Scientist: An exposed tryptophan sits just ahead of the active-site cysteines in our target, a thioredoxin from Clostridia. The binder is a helical minibinder of 81 residues.

Target: MTPVTITKENFAELVERAEKPVLVDFWAPWCVYCRRIGPAVDQIAQQYDGQLVVGKVNIDEQPELEERFQVDTIPTLLLFRNGQAGEPLIAPGSKAQIVDWAGL

Starting binder: QSKRERRRERLEELYDIVLEIYEEKGNQSEEEVQEVKDLVNEKFHEQYELLGKDYIKYIRRAYKAKSIKEILEVIEELINQ

Predicted complex (target, then binder):
């Protein structure tokens, strides 16, 4: 499964009402480290298909979500369970770091 | 050394590097400007904890710059915060 695109319009359906955990990657086109970690996020979406959903928020297109979750640095990952985000992971450098943080 | 002192020192180092590039170039191609933007992006990211809320604001401005001179102005403004 590839990561889904998350917007302010679909956030309630895809994240708040999700039955499975949702890993959300906040990113932007200008962000070099977001591009570097993107393949790891994609691999997690494939590897853990059925256990969680992976989604991406482009903060340049989704200012309301950037503000709502107080995203001051990117990449920032949030893991939602039952519509609630846990502690963010700021600027991860590897797939292993994301997997460890997420408890996978 | 305080967070503000470390931040200023690293930004001044970045400013000096970019200034040297600016002074050495006679003409600034789009490729050269993009290379400086990528350098600035990487250096701002390395110090994201020190930059805090300024990280996204200033990196967006540097990304939109059309010249190395404009990039220098962004860095200088951040130093003078």
């Amino acid at each position: 499964m590839t990561p889904v695109t998350i917007t302010k319009e679909n956030f309630a359906e895809l994240v708040e009402r999700a039955e499975k955990p949702v890993l959300v990657d906040f990113w932007a086109p200008w962000c070099v480290y977001c591009r570097r970690i993107g393949p790891a996020v994609d691999q997690i979406a494939q590897q853990y298909d059925g256990q969680l959903v992976v989604g991406k928020v482009n903060i340049d297109e989704q200012p309301e979500l950037e503000e709502r979750f107080q995203v001051d640095t990117i990449p920032t990952l949030l893991l939602f369970r039952n519509g609630q985000a846990g502690e963010p992971l700021i600027a991860p450098g590897s797939k292993a770091q994301i997997v460890d943080w997420a408890g996978l | 050394q305080s967070k503000r002192e470390r931040r200023r020192e690293r930004l001044e180092e970045l400013y000096d590097i970019v200034l040297e590039i600016y002074e050495e170039k006679g003409n600034q191609s789009e490729e050269e400007v993009q290379e400086v933007k990528d350098l600035v992006n990487e250096k701002f990211h390395e110090q994201y904890e020190l930059l805090g809320k300024d990280y996204i604001k200033y990196i967006r401005r540097a990304y939109k710059a059309k010249s190395i001179k404009e990039i220098l102005e962004v860095i200088e403004e951040l130093i003078n915060q």

How do they meet?

Colleague: Every structure and binding effect I describe is a computational prediction, not a measurement. The binder's third helix surrounds that tryptophan, target W30, with I56, I59, R60 and Y63. Its second helix lies along target V32 and Y33.

Scientist: Assume E46→R/R60→K/Y63→R were introduced. Is binding predicted to drop?

Colleague: Yes, it's predicted to drop. Binder R60 and Y63 both rest against target W30, and R60 forms salt bridges with target D60 and E66, while binder E46 only grazes target Y33. The variant has no reliable placement on the target, and I can't single out one change.

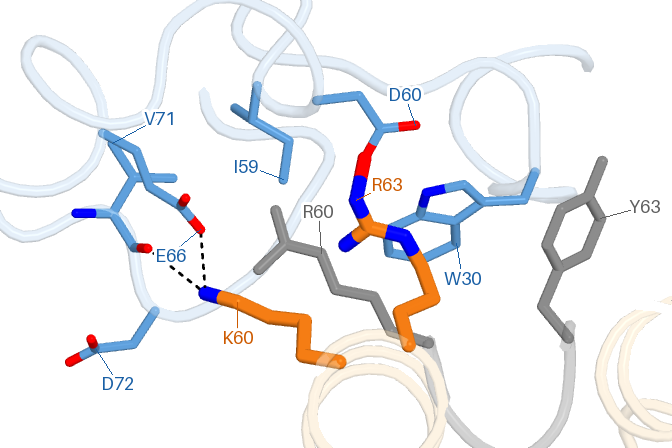
R60→K/Y63→R near target W30, D60 and E66, with old side chains gray, new ones orange and target residues blue. In every panel, a dashed line is a polar contact in that particular model; only those that persist from model to model count as bonds in the text.

Scientist: What happens to binding when the binder carries E46→Q?

Colleague: It probably stays level. Like the glutamate, this second-helix glutamine just brushes target Y33, so the charge seems to matter little here. Binder H45 gains a contact with target C31, but the starting design remains the running best.

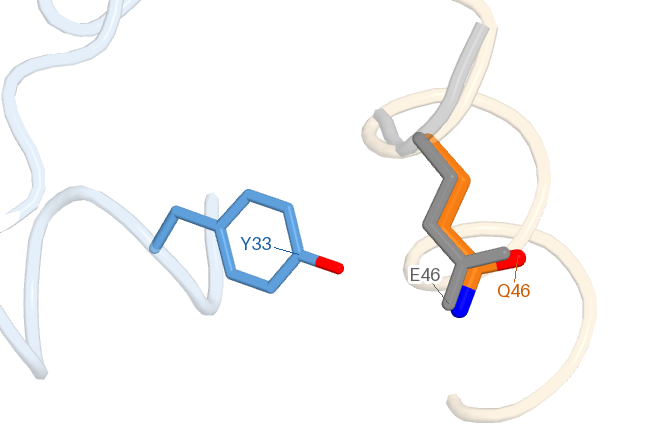
E46→Q beside target Y33.

Scientist: How does R60→T look for binding?

Colleague: Poor; predicted binding deteriorates, and no dependable bound arrangement emerges. Threonine is short and neutral, so it presumably can't cover target W30 and reach toward the acidic D60 and E66 as arginine does.

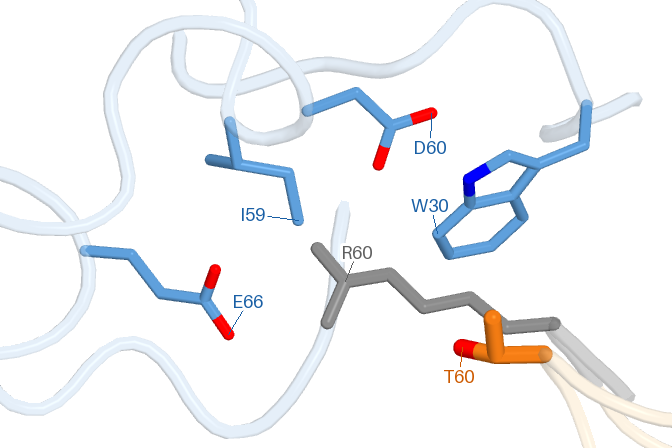
R60→T laid onto the earlier design's pose, near target W30, D60 and E66.

Scientist: Is this binder improved by H45→N/I59→S?

Colleague: It appears so, by a large predicted margin. On the second helix, N45 keeps the histidine's contact with target Y33 and adds hydrogen bonds to target T73 and the backbone of I74. A small amide suits exposed backbone because it can both donate and accept hydrogen bonds. Binder S59 still touches target W30, as the isoleucine does, and binder D38 now meets target V32 and pairs with R35. Neither change is tested alone, so both carry forward without separate credit.

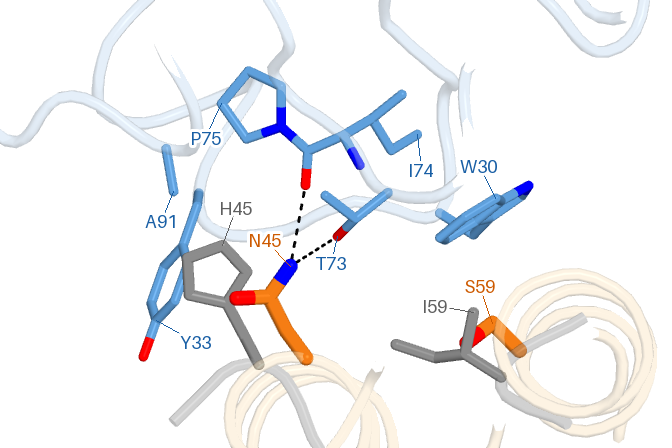
H45→N/I59→S among target W30, Y33, T73 and I74.

Scientist: Does the E42→L/E46→K/I56→W variant lose or gain affinity relative to the running best?

Colleague: It loses a great deal of predicted affinity. Binder L42 still touches target V32 and Y33 but can't keep the glutamate's salt bridge to R36, and binder K46 remains marginal. Binder W56 spreads beyond target W30 and I59 to E66, D72, T73 and I74, while binder N41 loses its hold on target W30 and V32. The bulky ring may gain its contacts by displacing others.

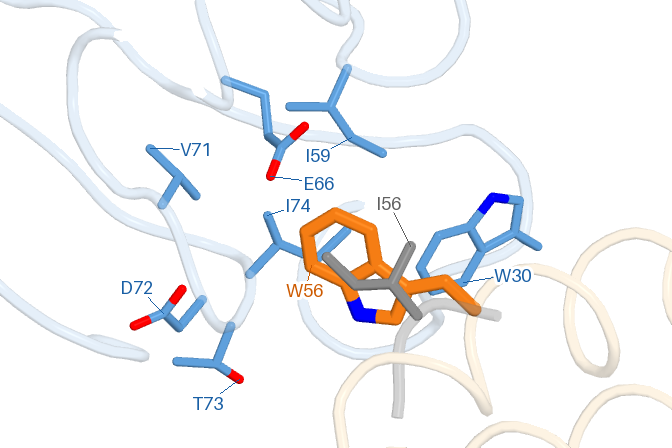
I56→W among target W30, I59, E66 and D72.

Scientist: Consider D38→E/I56→V. Does it raise, lower or preserve binding?

Colleague: It lowers predicted binding. On the second helix, E38 keeps the salt bridge to target R35 but leaves V32. The smaller binder V56 stays on target W30, trading target I59 for D72. Binder N41 also lets go of target V32, so looser packing around that valine may contribute.

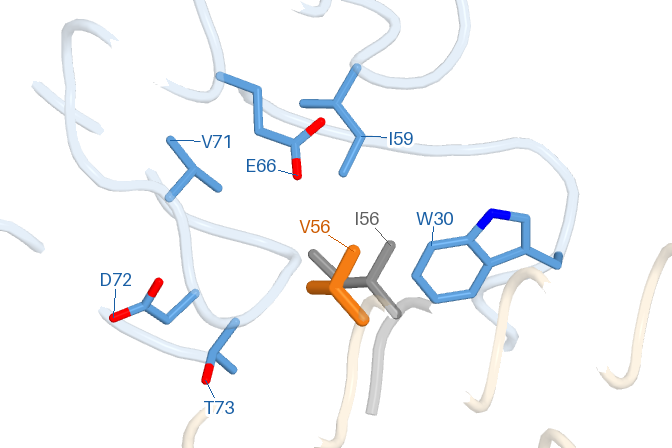
I56→V near target W30, I59 and D72.

Scientist: Assume Y55→Q/R60→P/Y63→F were introduced. Is binding predicted to drop?

Colleague: Yes, it's predicted to drop sharply, with no trustworthy complex to inspect. All three original residues touch target W30, with binder Y55 also on target T73 and binder Y63 on target P29. Proline lacks the backbone hydrogen a helix needs and may distort the third helix, though the other changes could hurt too.

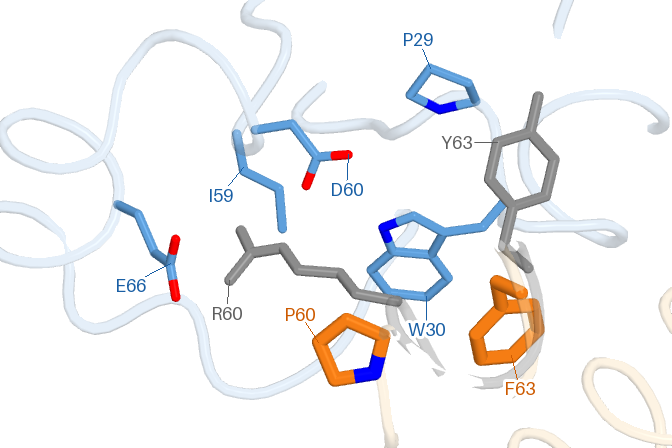
R60→P/Y63→F laid onto the earlier design's pose, near target P29, W30 and D60.

Scientist: What happens when the binder carries Q34→H/E42→R/S59→N?

Colleague: Binding probably deteriorates a lot. Binder R42 keeps only target V32, losing Y33 and the salt bridge to R36, which may now repel it. Binder H34 loses a faint contact with target R35, while N59 stays on target W30. The hydrogen bond from binder N45 to target I74 also disappears.

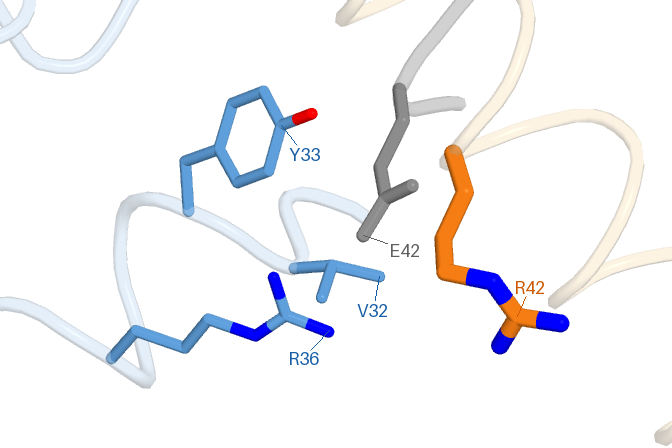
E42→R beside target V32, Y33 and R36.

Scientist: How does R60→K look on its own?

Colleague: Unremarkable, with predicted binding unchanged, so arginine stays. Lysine lies against target W30 and D60 without either salt bridge. Given the threonine result, I infer that a long, positive side chain matters more than those particular pairings.

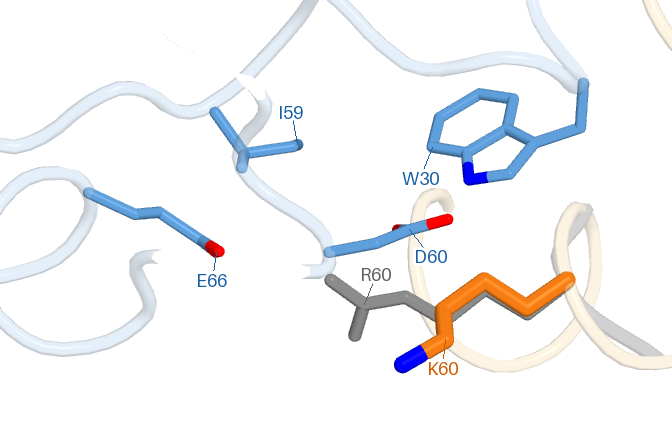
R60→K near target W30, D60 and E66.

Scientist: Is the binder improved by E46→L/Y55→W/R60→H?

Colleague: It appears not; computed binding worsens greatly, and the variant's placement is uncertain. Binder E46 hardly reaches target Y33 beforehand. Tryptophan might crowd the tyrosine's place against target W30 and T73, and histidine lacks arginine's reach and steady charge, but these are guesses.

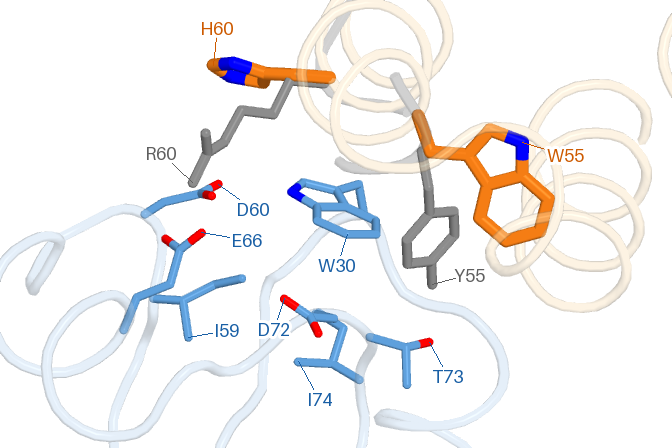
Y55→W/R60→H laid onto the earlier design's pose, near target W30, D60 and T73.

Scientist: Tell me whether E42→S/Y48→L/Y55→V loses or gains affinity against the running best.

Colleague: It's predicted to lose heavily, with no convincing docked structure. Binder Y48, on the second helix, and Y55, on the third, both lean on target T73, while binder E42 pairs with target R36. Shrinking all three plausibly strips away too much contact surface.

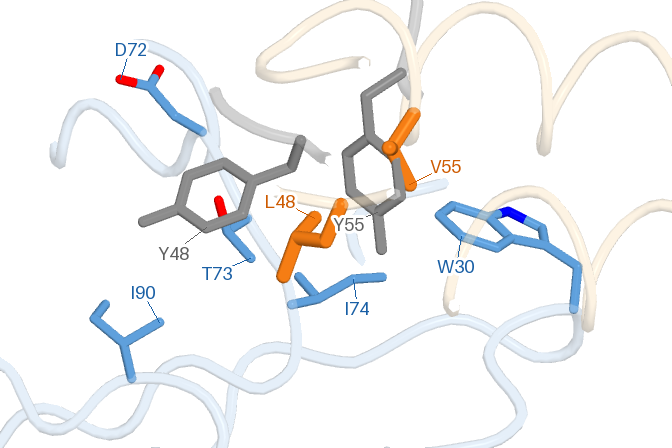
Y48→L/Y55→V near target W30, T73 and I90.

Scientist: Consider N41→D. Does it raise, lower or preserve binding?

Colleague: It raises predicted binding greatly and joins the running best. Like the asparagine, this second-helix aspartate sits against target W30, C31 and V32 and hydrogen-bonds to the V32 backbone, so its own contacts don't explain the gain. A carboxylate may simply accept that bond more strongly. Elsewhere, binder E46 gains a hydrogen bond to target Y33, binder K53 a salt bridge to target D72, and binder I56 a contact with target T73, while binder Y63 leaves target P29.

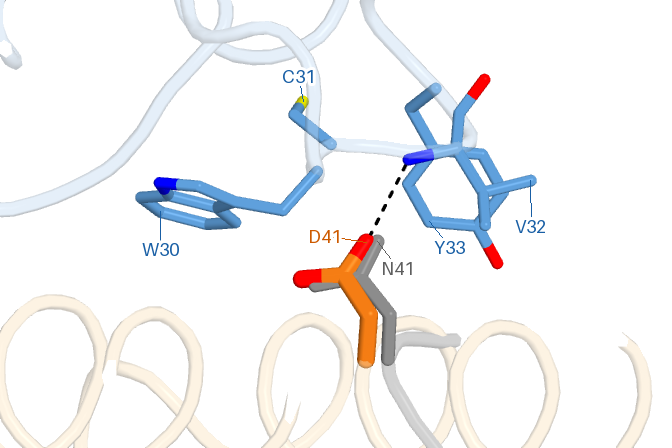
N41→D against target W30, C31 and V32.

Scientist: Assume R60→P were introduced alone. Is binding predicted to drop?

Colleague: Yes, a steep drop is predicted, and the binder finds no clear seat. Proline can't replace the salt bridges to target D60 and E66. Since lysine manages without them, lost reach, lost charge or a disturbed helix is the likelier cause.

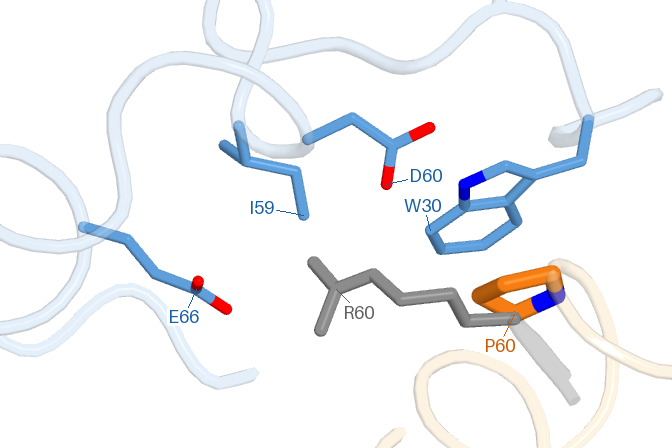
R60→P near target W30, D60 and E66.

Scientist: What happens to binding with G52→N/K53→Y/I56→V?

Colleague: It probably deteriorates badly. In the binder's loop, G52 skims target D72, whereas N52 makes no lasting contact. On the third helix, Y53 touches target D72 but gives up the salt bridge, and V56 loses target T73. Both variants containing V56 fare worse, though neither isolates it.

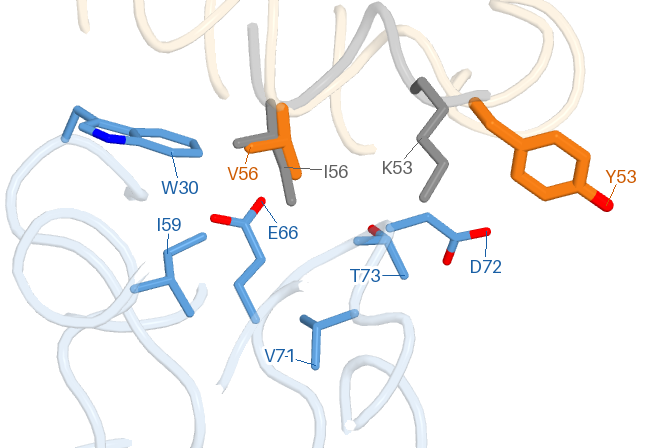
K53→Y/I56→V near target W30, D72 and T73.

Scientist: How does D41→Y look for binding?

Colleague: Poor; modelled binding deteriorates. Tyrosine keeps only target W30, giving up C31, V32 and the backbone hydrogen bond. Binder D38 also loses target V32 and R35, and binder N45 shifts its backbone bond from target I74 to Y33. The ring seems too large for a spot that suits a small hydrogen-bond acceptor.

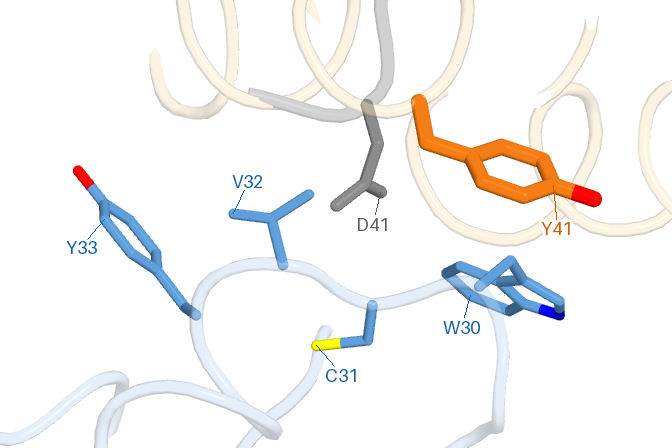
D41→Y beside target W30, C31 and V32.

Scientist: Is the binder improved by D38→V/Y48→F/I56→R?

Colleague: It appears not; predicted binding is far worse, and the new contacts can't be read reliably. Valine can't reproduce the salt bridge to target R35, and phenylalanine removes a hydroxyl from the ring lying on target T73 and I90. Arginine brings charge to where isoleucine meets the hydrophobic target W30 and I59. Any of these could contribute.

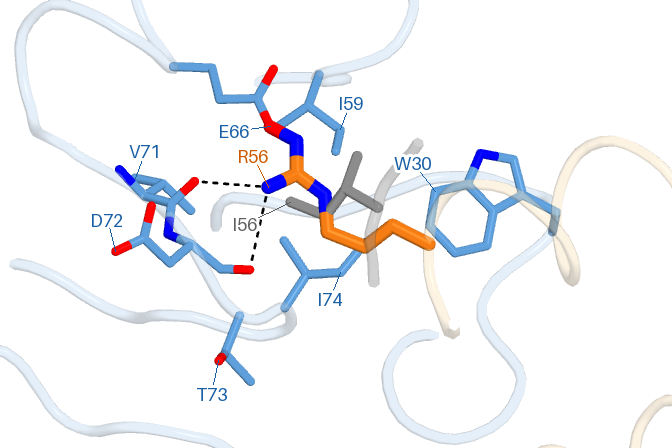
I56→R near target W30, I59, D72 and T73.

Scientist: Does Y15→F lose or gain affinity relative to the running best?

Colleague: Neither gain nor loss is predicted, so tyrosine stays. This position is on the binder's first helix, where neither ring makes sustained contact with the target.

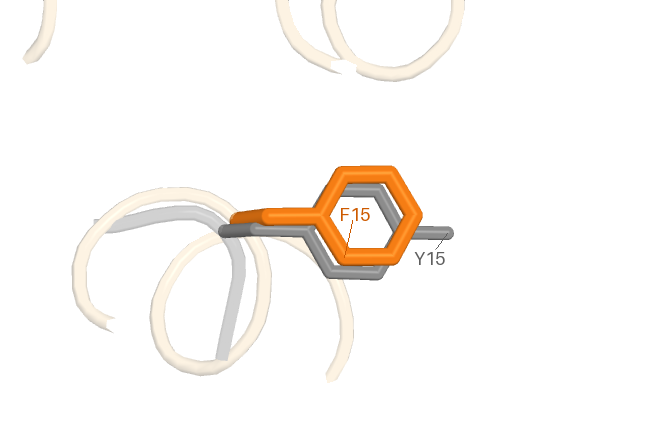
Y15→F, with no target residue close enough to draw.

Scientist: Consider E42→I/F44→L/E46→D. Does it raise, lower or preserve binding?

Colleague: It raises predicted binding, and all three changes are kept. Binder I42 exchanges the salt bridge to target R36 for packing against V32 and Y33, a sensible match of hydrophobic surfaces. The shorter binder D46 keeps the hydrogen bond to target Y33 and now packs against it too. Binder position 44 has no consistent target contact before or after. Each change's share is unknown.

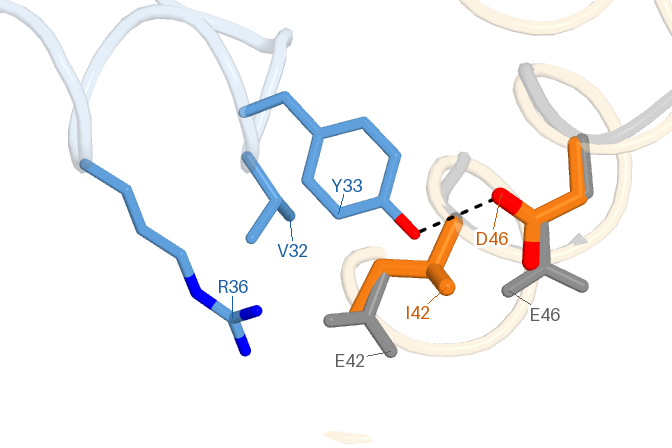
E42→I/E46→D beside target V32, Y33 and R36.

Scientist: Which design is best overall?

Colleague: The one carrying N41→D/E42→I/F44→L/H45→N/E46→D/I59→S. It's predicted to bind far better than the start, with a confidently modelled interface.

Final binder: QSKRERRRERLEELYDIVLEIYEEKGNQSEEEVQEVKDLVDIKLNDQYELLGKDYIKYSRRAYKAKSIKEILEVIEELINQ

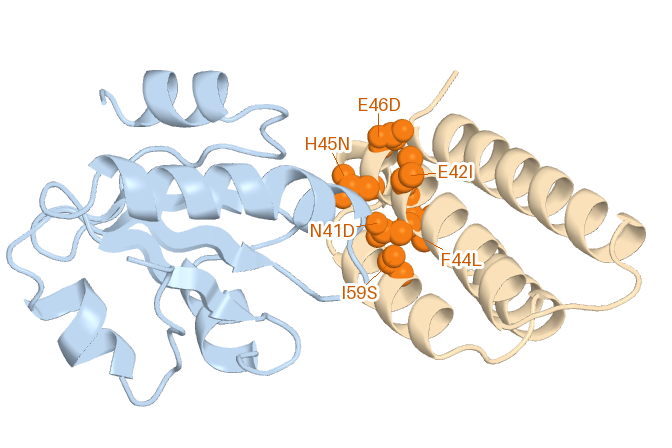
The whole final complex, with the target pale blue, the binder pale orange and side chains that differ from the start as orange spheres.

Scientist: So what does this target want from a binder?

Colleague: On the second helix, the predictions favor small polar side chains that meet target backbone: binder D41 at target V32, the clearest single gain, and binder N45 at target I74. Around them, with support only from combined changes, they favor acidic D38 by target R35, hydrophobic I42 on target V32 and Y33, D46 bonding to target Y33, and aromatic Y48 on target T73 and I90.

On the third helix, they favor enclosing target W30 with aromatic Y55 and Y63, medium-sized hydrophobic I56, small S59 and a long positive residue at 60, either arginine or lysine. Binder K53 adds a partner for target D72.

They argue against a bulky ring at binder position 41 and threonine or proline at 60. Less certainly, since these come with other changes, they disfavor arginine at 42, shrinking the tyrosines at 48 and 55, and making 56 smaller, much larger or charged.